# Mutating a Minibinder Against Threonine-Phosphate Decarboxylase

The target is threonine-phosphate decarboxylase from Pseudomonadota, possibly a single domain of it.

Target sequence: MLADRPAQHLQRQRLLIDSARLQQLLTVNGLEPSGGCALFQRVELANAAQLHGFLAERGVLVRLFNTPPGIRFGLPADEPGWQRLARGLSDFQQRYK

Starting binder sequence: MTEEQLVEAFKEALEEAKEYVRKYKIPVSPGDIDYFALDDAYEKLAANKELFKESGLTPEELEVVLILVAQKYGLLPPPSN

Predicted starting complex, target first:
Amino acid sequence: MLADRPAQHLQRQRLLIDSARLQQLLTVNGLEPSGGCALFQRVELANAAQLHGFLAERGVLVRLFNTPPGIRFGLPADEPGWQRLARGLSDFQQRYK
Amino acid sequence: MTEEQLVEAFKEALEEAKEYVRKYKIPVSPGDIDYFALDDAYEKLAANKELFKESGLTPEELEVVLILVAQKYGLLPPPSN
């Protein structure tokens, strides 16, 4: 079929670890996930467009939603990506409380 | 759903993501574009309830299978660990 069961189990374990890391990163930066799955988290916030543009300028790619205002945060591809996301969120929180 | 359907959904999402990045001149790494496209592909596939009925996959299984298939076809790098 599409993929064997042992490979799926191993990949799921990796995915859950990364998903938990993303959730924690959002939470420590004052963003509460309102939904999602293991691949991404959605956060609803009134200034979503402002955050989206702030992150885009810093090389952090997230998906903007307008109705209701919100952001979909995906998993970064590598450790430098994680650091860009963490830095961008921390700077935004500090600047736009 | 078949591996071909998953690959096509990911490739379509990749082209859309590249267009998005180019249009807004976002200075992202190529790998982050791939994962952004993966998430878009997942959402499109997961919204197709008839496709799920035919495949027998759960949404949780799709999360994993999409990654594995993308890696198999060279569209994502293999896991580092």
């Amino acid at each position: 079929m599409l993929a064997d069961r042992p490979a799926q189990h191993l990949q799921r374990q990796r995915l859950l670890i990364d998903s938990a890391r993303l959730q924690q990163l959002l939470t420590v930066n004052g963003l509460e996930p309102s939904g999602g799955c293991a691949l991404f988290q959605r956060v609803e916030l009134a200034n979503a467009a402002q955050l989206h543009g702030f992150l885009a300028e810093r090389g952090v790619l997230v998906r903007l939603f307008n109705t209701p205002p919100g952001i979909r945060f995906g998993l970064p591809a590598d450790e430098p990506g994680w650091q860009r996301l963490a830095r961008g969120l921390s700077d935004f929180q500090q600047r736009y409380k | 759903m078949t591996e071909e359907q998953l690959v096509e959904a990911f490739k379509e999402a990749l082209e859309e993501a590249k267009e998005y990045v180019r249009k807004y001149k976002i200075p992202v790494s190529p790998g982050d574009i791939d994962y952004f496209a993966l998430d878009d592909a997942y959402e499109k596939l997961a919204a197709n309830k008839e496709l799920f009925k035919e495949s027998g996959l759960t949404p949780e299984e799709l999360e994993v299978v999409l990654i594995l298939v993308a890696q198999k076809y060279g569209l994502l790098p293999p896991p580092s660990n």

Structures and outcomes alike are computed, not measured: the effect of each sequence change is inferred from how a prediction model sees the interface.

## E3Y and D39K

Does the mutant carrying E3Y on helix 1 and D39K on helix 2 gain or lose affinity for the target?

Result: It is predicted to lose affinity, by a large margin, so the starting sequence remains the working design. Binder Glu3 rests on target Leu2, and Tyr3 finds no steady partner. Asp39 lies against target Phe40. Lys39 reaches further, to Leu39, Phe40, Arg72 and Gly74, and its side chain hydrogen-bonds to the backbone of Leu75. A likely problem is charge, since lysine brings a positive group close to target Arg72.

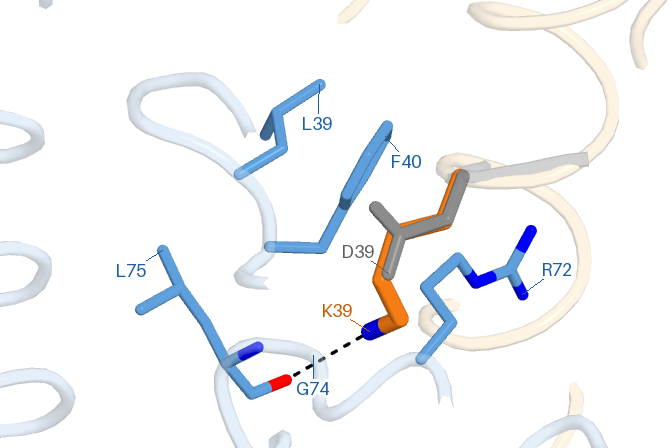
Close-up of D39K with target residues Leu39, Phe40, Arg72, Gly74 and Leu75; the old side chain is gray, the new one orange and the target blue. The close-ups each come from a single predicted structure, whose polar contacts are dashed; the text follows the consensus of the predictions, so the two can differ.

## Y42L, P79Y and N81K

True or false: the mutant with Y42L on helix 2, plus P79Y and N81K in the C-terminal tail, would outperform the working design in binding the target.

Result: False; it is predicted to underperform, and the working design is unchanged. Tyr42 touches target Cys37, Leu39 and Phe40, whereas Leu42 keeps only Leu39. Tyr79 still lies on target Arg14, as Pro79 does, and Lys81 loses the slight touch Asn81 has there. Leucine is smaller than tyrosine and not aromatic, which may explain the thinner contact with Phe40, though three mutations share the result.

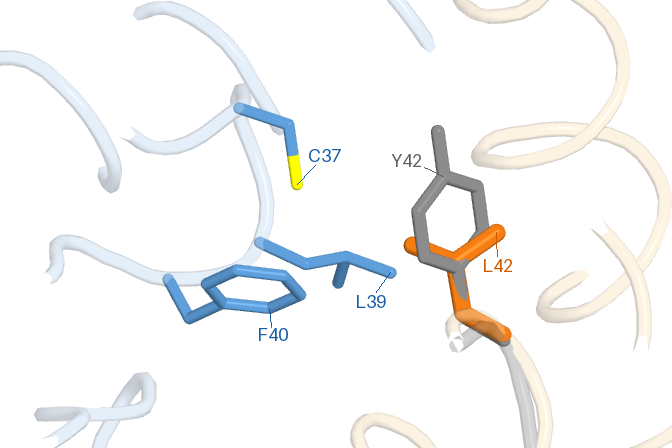
Close-up of Y42L with target residues Cys37, Leu39 and Phe40.

## D39L and I67A

Statement: combining D39L on helix 2 with I67A on helix 4 would impair recognition of the target. True?

Result: True; recognition is predicted to be badly impaired, and the working design stands. Leu39 keeps target Phe40 and adds Arg72. Ile67 sits against target Gln11, Leu15 and Leu39, but Ala67 only grazes the two leucines. Alanine's small side chain probably leaves greasy surface uncovered. Contacts from Glu3 and Val65 to target Leu2 also vanish, and the two mutations cannot be judged separately.

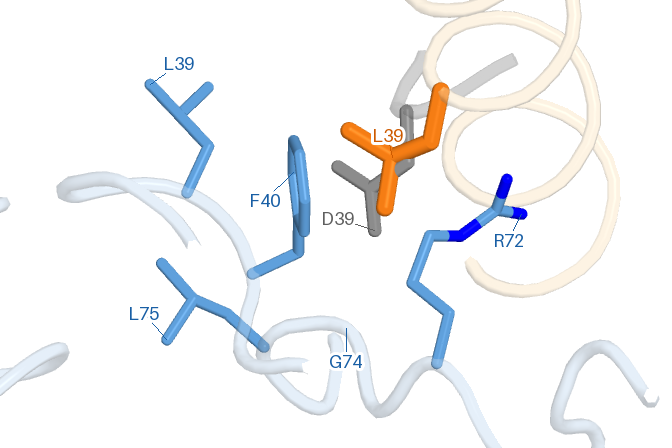
Close-up of D39L with target residues Leu39, Phe40, Arg72, Gly74 and Leu75.

## G31R, D40L and E43R

Do G31R, D40L and E43R, all on helix 2, push the affinity of the binder up or down?

Result: Down, by prediction, and the working design does not change. Asp40 forms salt bridges with target Arg63 and Arg72, and Leu40 hardly meets Arg72. Glu43 bridges target Arg42 and Arg72 while touching Phe40; Arg43 keeps Phe40 but sets like charges side by side at Arg72. Arg31 gains a firmer hold on Ala77, and Tyr20 gains contacts too. The likeliest cost is electrostatic: two acids are gone from a patch rich in arginine.

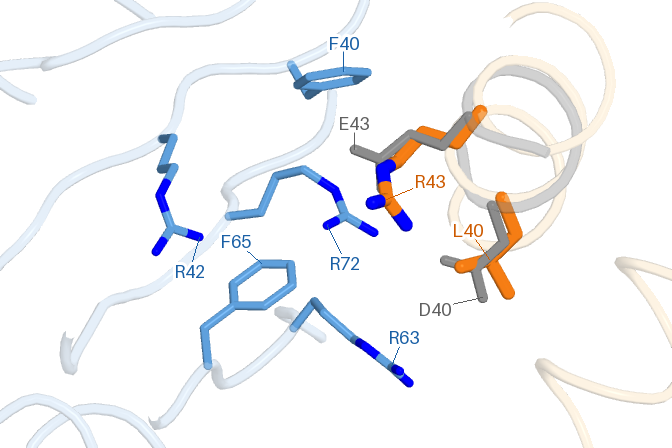
Close-up of E43R and D40L with target residues Phe40, Arg42, Arg63, Phe65 and Arg72.

## F36W and E43W

Does the mutant with F36W and E43W, both on helix 2, gain or lose affinity for the target?

Result: It is expected to lose affinity, and heavily; the working design holds. Trp36 still covers target Leu61, Val62 and Arg63, as Phe36 does, but the backbone hydrogen bond from position 36 to Arg72 disappears. Trp43 lies on Phe40 and Arg72 without the salt bridges Glu43 makes to Arg42 and Arg72. A neutral ring cannot replace that ionic pairing, which may account for part of the loss.

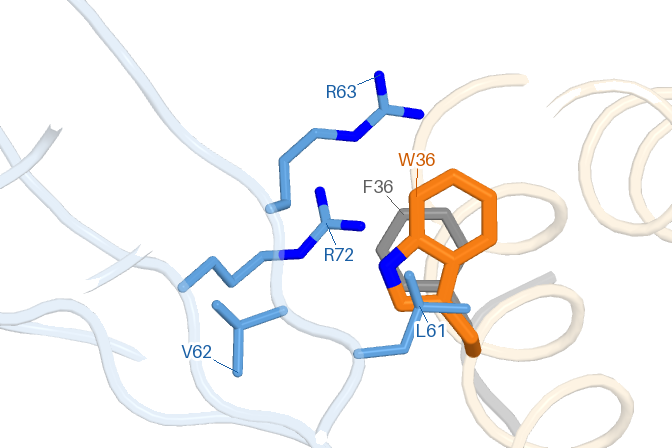
Close-up of F36W with target residues Leu61, Val62, Arg63 and Arg72.

## E43D and L68Y

True or false: the mutant with E43D on helix 2 and L68Y on helix 4 would outperform the working design in binding the target.

Result: False; the model has it underperforming by a wide margin, so nothing is carried forward. Asp43 keeps target Phe40 and the salt bridge to Arg72 but loses the one to Arg42. Leu68 nestles among target Ala3, Ala7, Gln8 and Gln11. Tyr68 keeps only Gln8 from that group and turns to Arg5, with a new hydrogen bond. Tyrosine is probably too bulky for a spot lined by small alanines, though the shorter acid at 43 may matter as well.

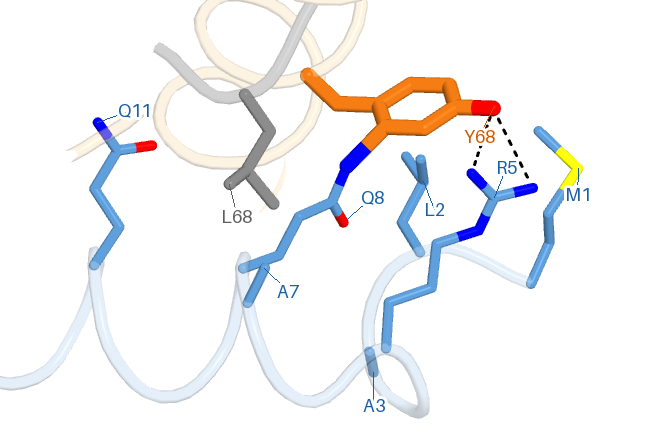
Close-up of L68Y with target residues Met1, Leu2, Ala3, Arg5, Ala7, Gln8 and Gln11.

## D39V and E60Y

Statement: D39V on helix 2 together with E60Y on helix 4 would impair recognition of the target. True?

Result: True; recognition is predicted to be impaired, and the working design stays put. Val39 actually touches more than Asp39 does, adding target Leu39 and Arg72 to Phe40. Tyr60 gives up a backbone hydrogen bond to target Arg12 and lies on Leu16 and Ala38 instead. The contact count does not explain the loss. One possibility is that a negative charge near Arg72 is worth more than valine's extra greasy contact.

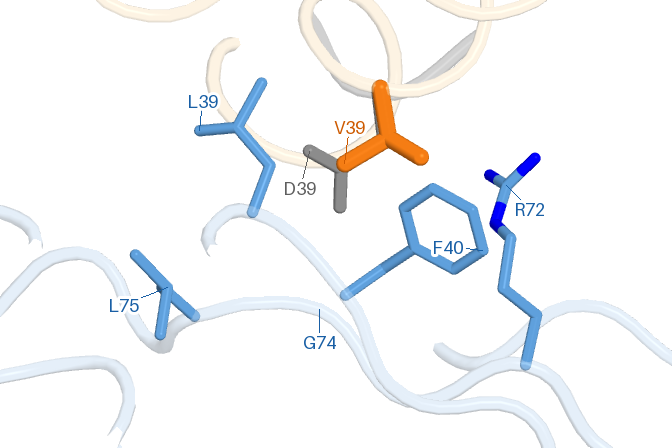
Close-up of D39V with target residues Leu39, Phe40, Arg72, Gly74 and Leu75.

## Y42F and E63K

Do Y42F on helix 2 and E63K on helix 4 push the affinity of the binder up or down?

Result: Down, the prediction says, leaving the working design as it is. Phe42 keeps target Leu39 and Phe40 but drops Cys37. Glu63 has a salt bridge with target Arg12 and touches Cys37, Ala38 and Leu39. Lys63 lies on Leu15 and Leu39, and its side chain hydrogen-bonds to the backbone of Leu39. That new bond does not rescue the mutant, perhaps because a positive charge is unwelcome near Arg12.

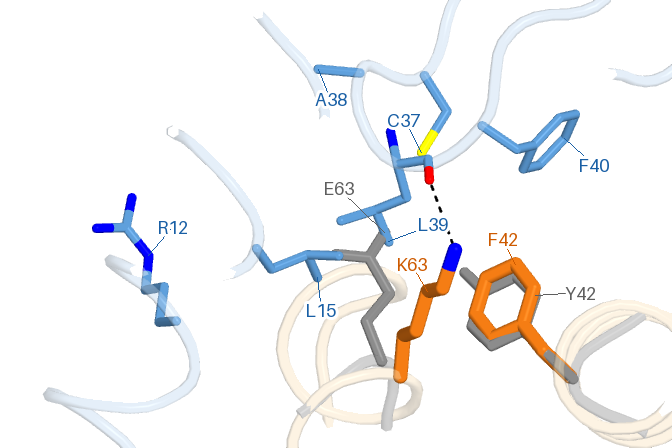
Close-up of E63K and Y42F with target residues Arg12, Leu15, Cys37, Ala38, Leu39 and Phe40.

## Y35Q and E63Q

Does the mutant with Y35Q on helix 2 and E63Q on helix 4 gain or lose affinity for the target?

Result: It is predicted to gain affinity, and both mutations enter the working design. Gln35 still touches target Ala77, as Tyr35 does. Gln63 gives up the salt bridge to Arg12 but keeps Cys37 and Leu39, and its side chain hydrogen-bonds to the backbone of Ala38. The gain comes despite losing the backbone hydrogen bond from Phe36 to Arg72. Glutamine may suit position 63 because it is polar without being charged, but the pair is tested only together.

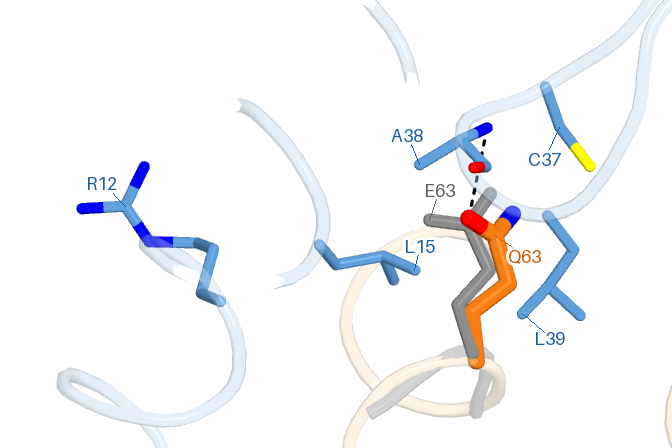
Close-up of E63Q with target residues Arg12, Leu15, Cys37, Ala38 and Leu39.

## V65I and Q71I

True or false: the mutant with V65I and Q71I, both on helix 4, would outperform the working design in binding the target.

Result: False; the two are predicted to tie, and the working design keeps Val65 and Gln71. Val65 only brushes target Gln8, while Ile65 meets both Leu2 and Gln8. Position 71 has a marginal touch on Gln11 with either residue. Ile67 regains Leu39, but the backbone hydrogen bond from Asn81 to Arg14 is lost. These small gains and losses may simply offset one another.

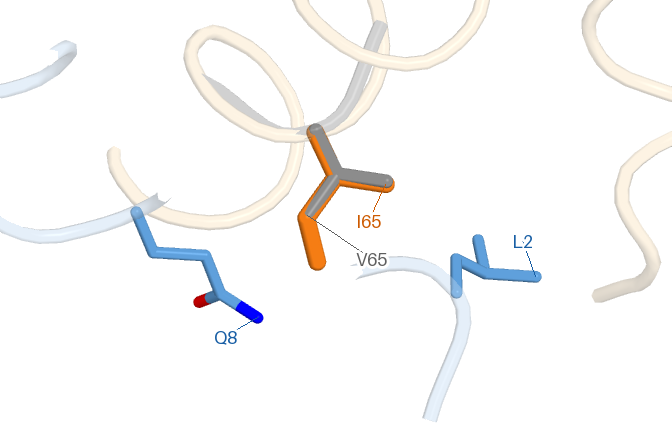
Close-up of V65I with target residues Leu2 and Gln8.

## V21A, P27K and V28A

Statement: V21A on helix 1, with P27K and V28A in the loop that follows, would impair recognition of the target. True?

Result: Not true; recognition is predicted to improve, and all three mutations join the working design. The direct contacts hardly suggest it. Ala21 loses a faint touch on target Leu61, and Lys27 meets Gly59 less firmly than Pro27 does. Ala28 still rests on Leu61, where Ile26 now joins it. Smaller side chains may let the loop settle better around Leu61, but that is a guess, and the three mutations are not separated.

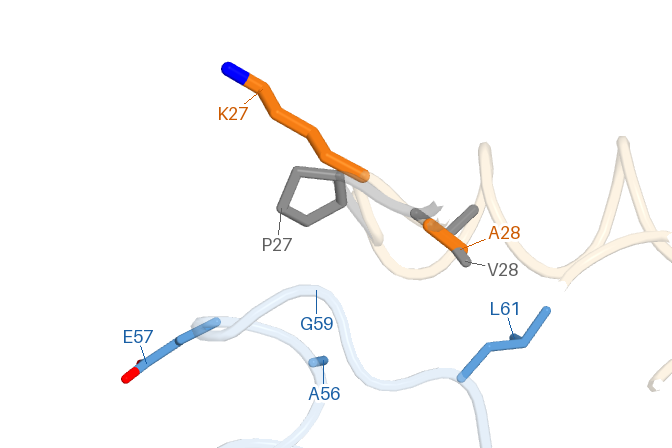
Close-up of V28A and P27K with target residues Ala56, Glu57, Gly59 and Leu61.

## A28Y, Q63V and V64N

Do A28Y in the loop, with Q63V and V64N on helix 4, push the affinity of the binder up or down?

Result: Down, according to the model, and the working design is kept. Tyr28 has a weaker touch on target Leu61 than Ala28. Val63 holds Leu39 but loses Cys37. Val64 lies against Gln8, Gln11 and Arg12, while Asn64 offers only a hydrogen bond to Gln11. Ser29 also loses its hydrogen bond to Arg84. Tyrosine's bulk may disturb the loop, though any of the three mutations could be responsible.

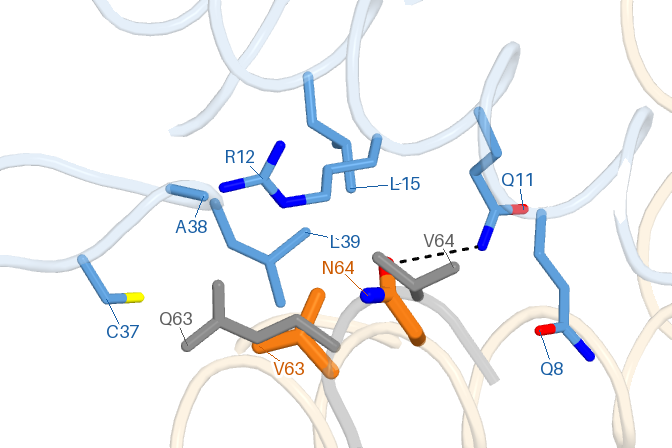
Close-up of V64N and Q63V with target residues Gln8, Gln11, Arg12, Leu15, Cys37, Ala38 and Leu39.

## L57M and P79M

Does the mutant with L57M and P79M, both in loops, gain or lose affinity for the target?

Result: Neither; predicted affinity is about the same, so the working design retains Leu57 and Pro79. Met57 loses the faint touch Leu57 has on target Leu2. Met79 reaches Leu10 and Gln11 as well as Arg14, the only residue Pro79 meets. Methionine is long and flexible, so its added contacts may be too loosely held to count for much.

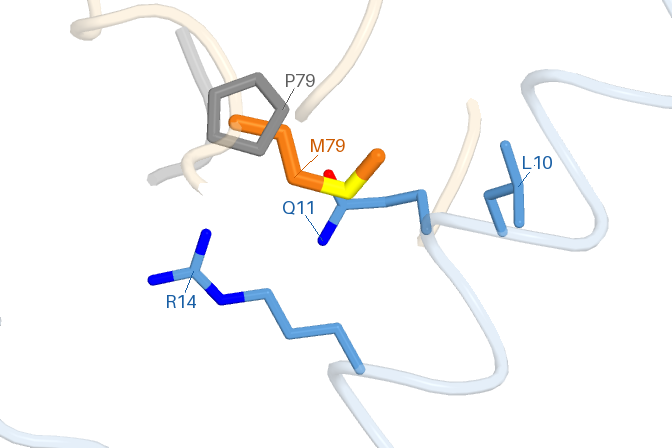
Close-up of P79M with target residues Leu10, Gln11 and Arg14.

## K25L and Q63L

True or false: the mutant with K25L in the loop and Q63L on helix 4 would outperform the working design in binding the target.

Result: False; it is predicted to underperform, and the working design is untouched. Position 25 only skims target Ala56 with either residue. Leu63 covers more than Gln63, touching Leu15 and Ala38 along with Cys37 and Leu39, and Glu60 even gains a salt bridge to Arg12. The contacts therefore do not explain the loss. Giving up a polar side chain at position 63 may be part of it.

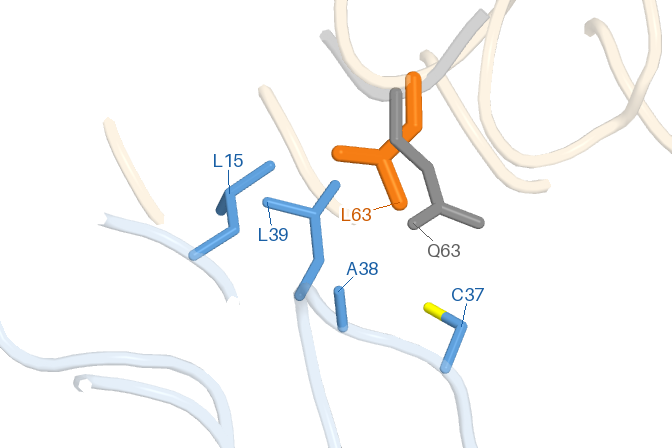
Close-up of Q63L with target residues Leu15, Cys37, Ala38 and Leu39.

## D32V, D39L and D40W

Statement: D32V, D39L and D40W, all on helix 2, would impair recognition of the target. True?

Result: True; recognition is predicted to be severely impaired, and the working design stands. Asp32 has a salt bridge with target Arg84 and a side-chain hydrogen bond to the backbone of Ala77, despite the like charge of nearby Asp78. Val32 keeps neither bond and lies on Leu61. Leu39 holds Phe40 and adds Arg72. Trp40 covers Arg63 but loses the salt bridges Asp40 makes to Arg63 and Arg72. Removing three acids near arginines is the probable cause.

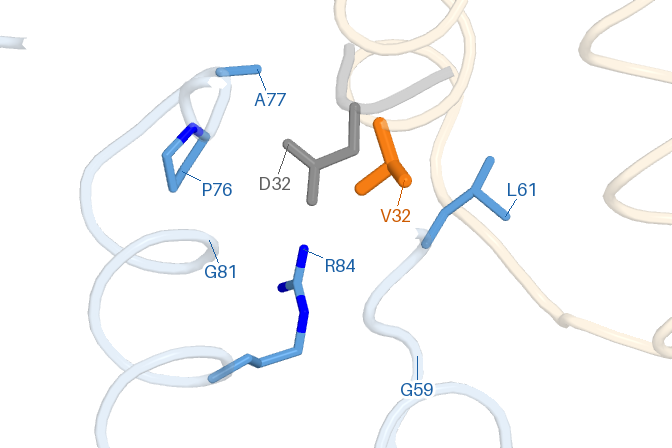
Close-up of D32V with target residues Gly59, Leu61, Pro76, Ala77, Gly81 and Arg84.

## Q35M and F36L

Do Q35M and F36L, neighbors on helix 2, push the affinity of the binder up or down?

Result: Neither direction, it seems; the prediction is roughly level, and the working design keeps Gln35 and Phe36. Met35 adds target Leu75 to the Ala77 contact. Leu36 still covers Leu61 and Arg63 but loses Val62. Tyr20 gains a side-chain hydrogen bond to the backbone of Val62. Leucine is smaller than phenylalanine yet still greasy, which may be enough here.

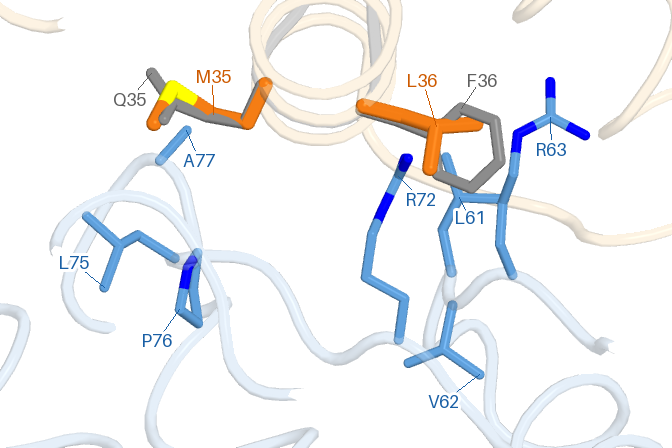
Close-up of F36L and Q35M with target residues Leu61, Val62, Arg63, Arg72, Leu75, Pro76 and Ala77.

## D39E and I67A

Does the mutant with D39E on helix 2 and I67A on helix 4 gain or lose affinity for the target?

Result: It is predicted to lose affinity, so neither mutation is adopted. Glu39 keeps target Phe40 and adds a salt bridge to Arg72, which looks favorable on paper. Ala67 holds Gln11 but loses the Leu15 contact that Ile67 makes. The shortened greasy side chain is a plausible cause, though no mutant tests I67A alone.

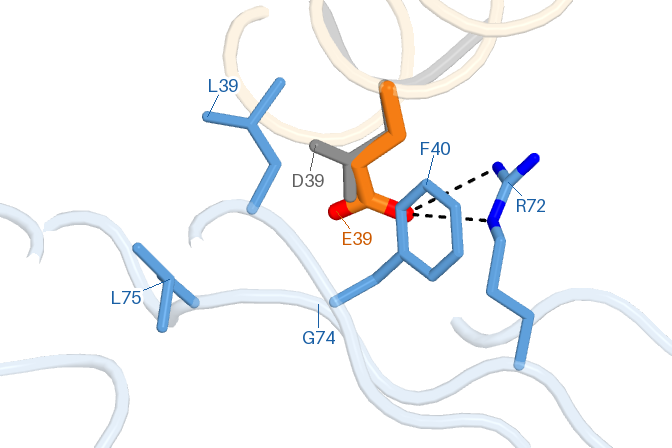
Close-up of D39E with target residues Leu39, Phe40, Arg72, Gly74 and Leu75.

## The Final Design

The best design overall is the start plus Y35Q, E63Q, V21A, P27K and V28A. It is predicted to bind better than the start, with a confident modelled interface.

Final binder sequence: MTEEQLVEAFKEALEEAKEYARKYKIKASPGDIDQFALDDAYEKLAANKELFKESGLTPEELQVVLILVAQKYGLLPPPSN

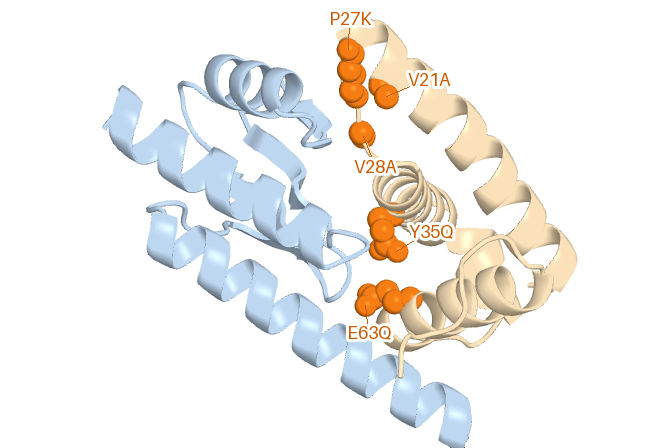
The whole final complex, with the target in pale blue, the binder in pale orange and the side chains that differ from the start as orange spheres.

## What This Target Wants from a Binder

The predictions favor an acidic helix 2 facing the target's arginines. Asp32 pairs with Arg84, Asp40 with Arg63 and Arg72, and Glu43 with Arg42 and Arg72. Every mutant that changes one of these acids is predicted to do worse, although always alongside other mutations. Greasy, aromatic or basic replacements are best avoided there, and even the shorter acid at 43 appears in a losing pair. Asp39 is also best left alone: lysine, leucine, valine and glutamate all appear in losing mutants, so a new salt bridge is no guarantee.

Between these acids, position 36 needs a greasy side chain over Leu61 and Arg63, and leucine may serve as well as phenylalanine. Tyr42 is favored against Leu39 and Phe40. On helix 4, Ile67 and Leu68 appear to need their greasy bulk against the Gln11 side of the target, without growing to tyrosine at 68. Position 63 looks best as glutamine, since lysine, valine and leucine all feature in losing mutants. The loop near Leu61 seems to favor a small residue at 28.

Positions 35, 57, 65, 71 and 79 look more forgiving, at least toward the greasy residues in the tied mutants. Across the whole series, more contacts do not reliably mean stronger predicted binding; charge and fit matter too.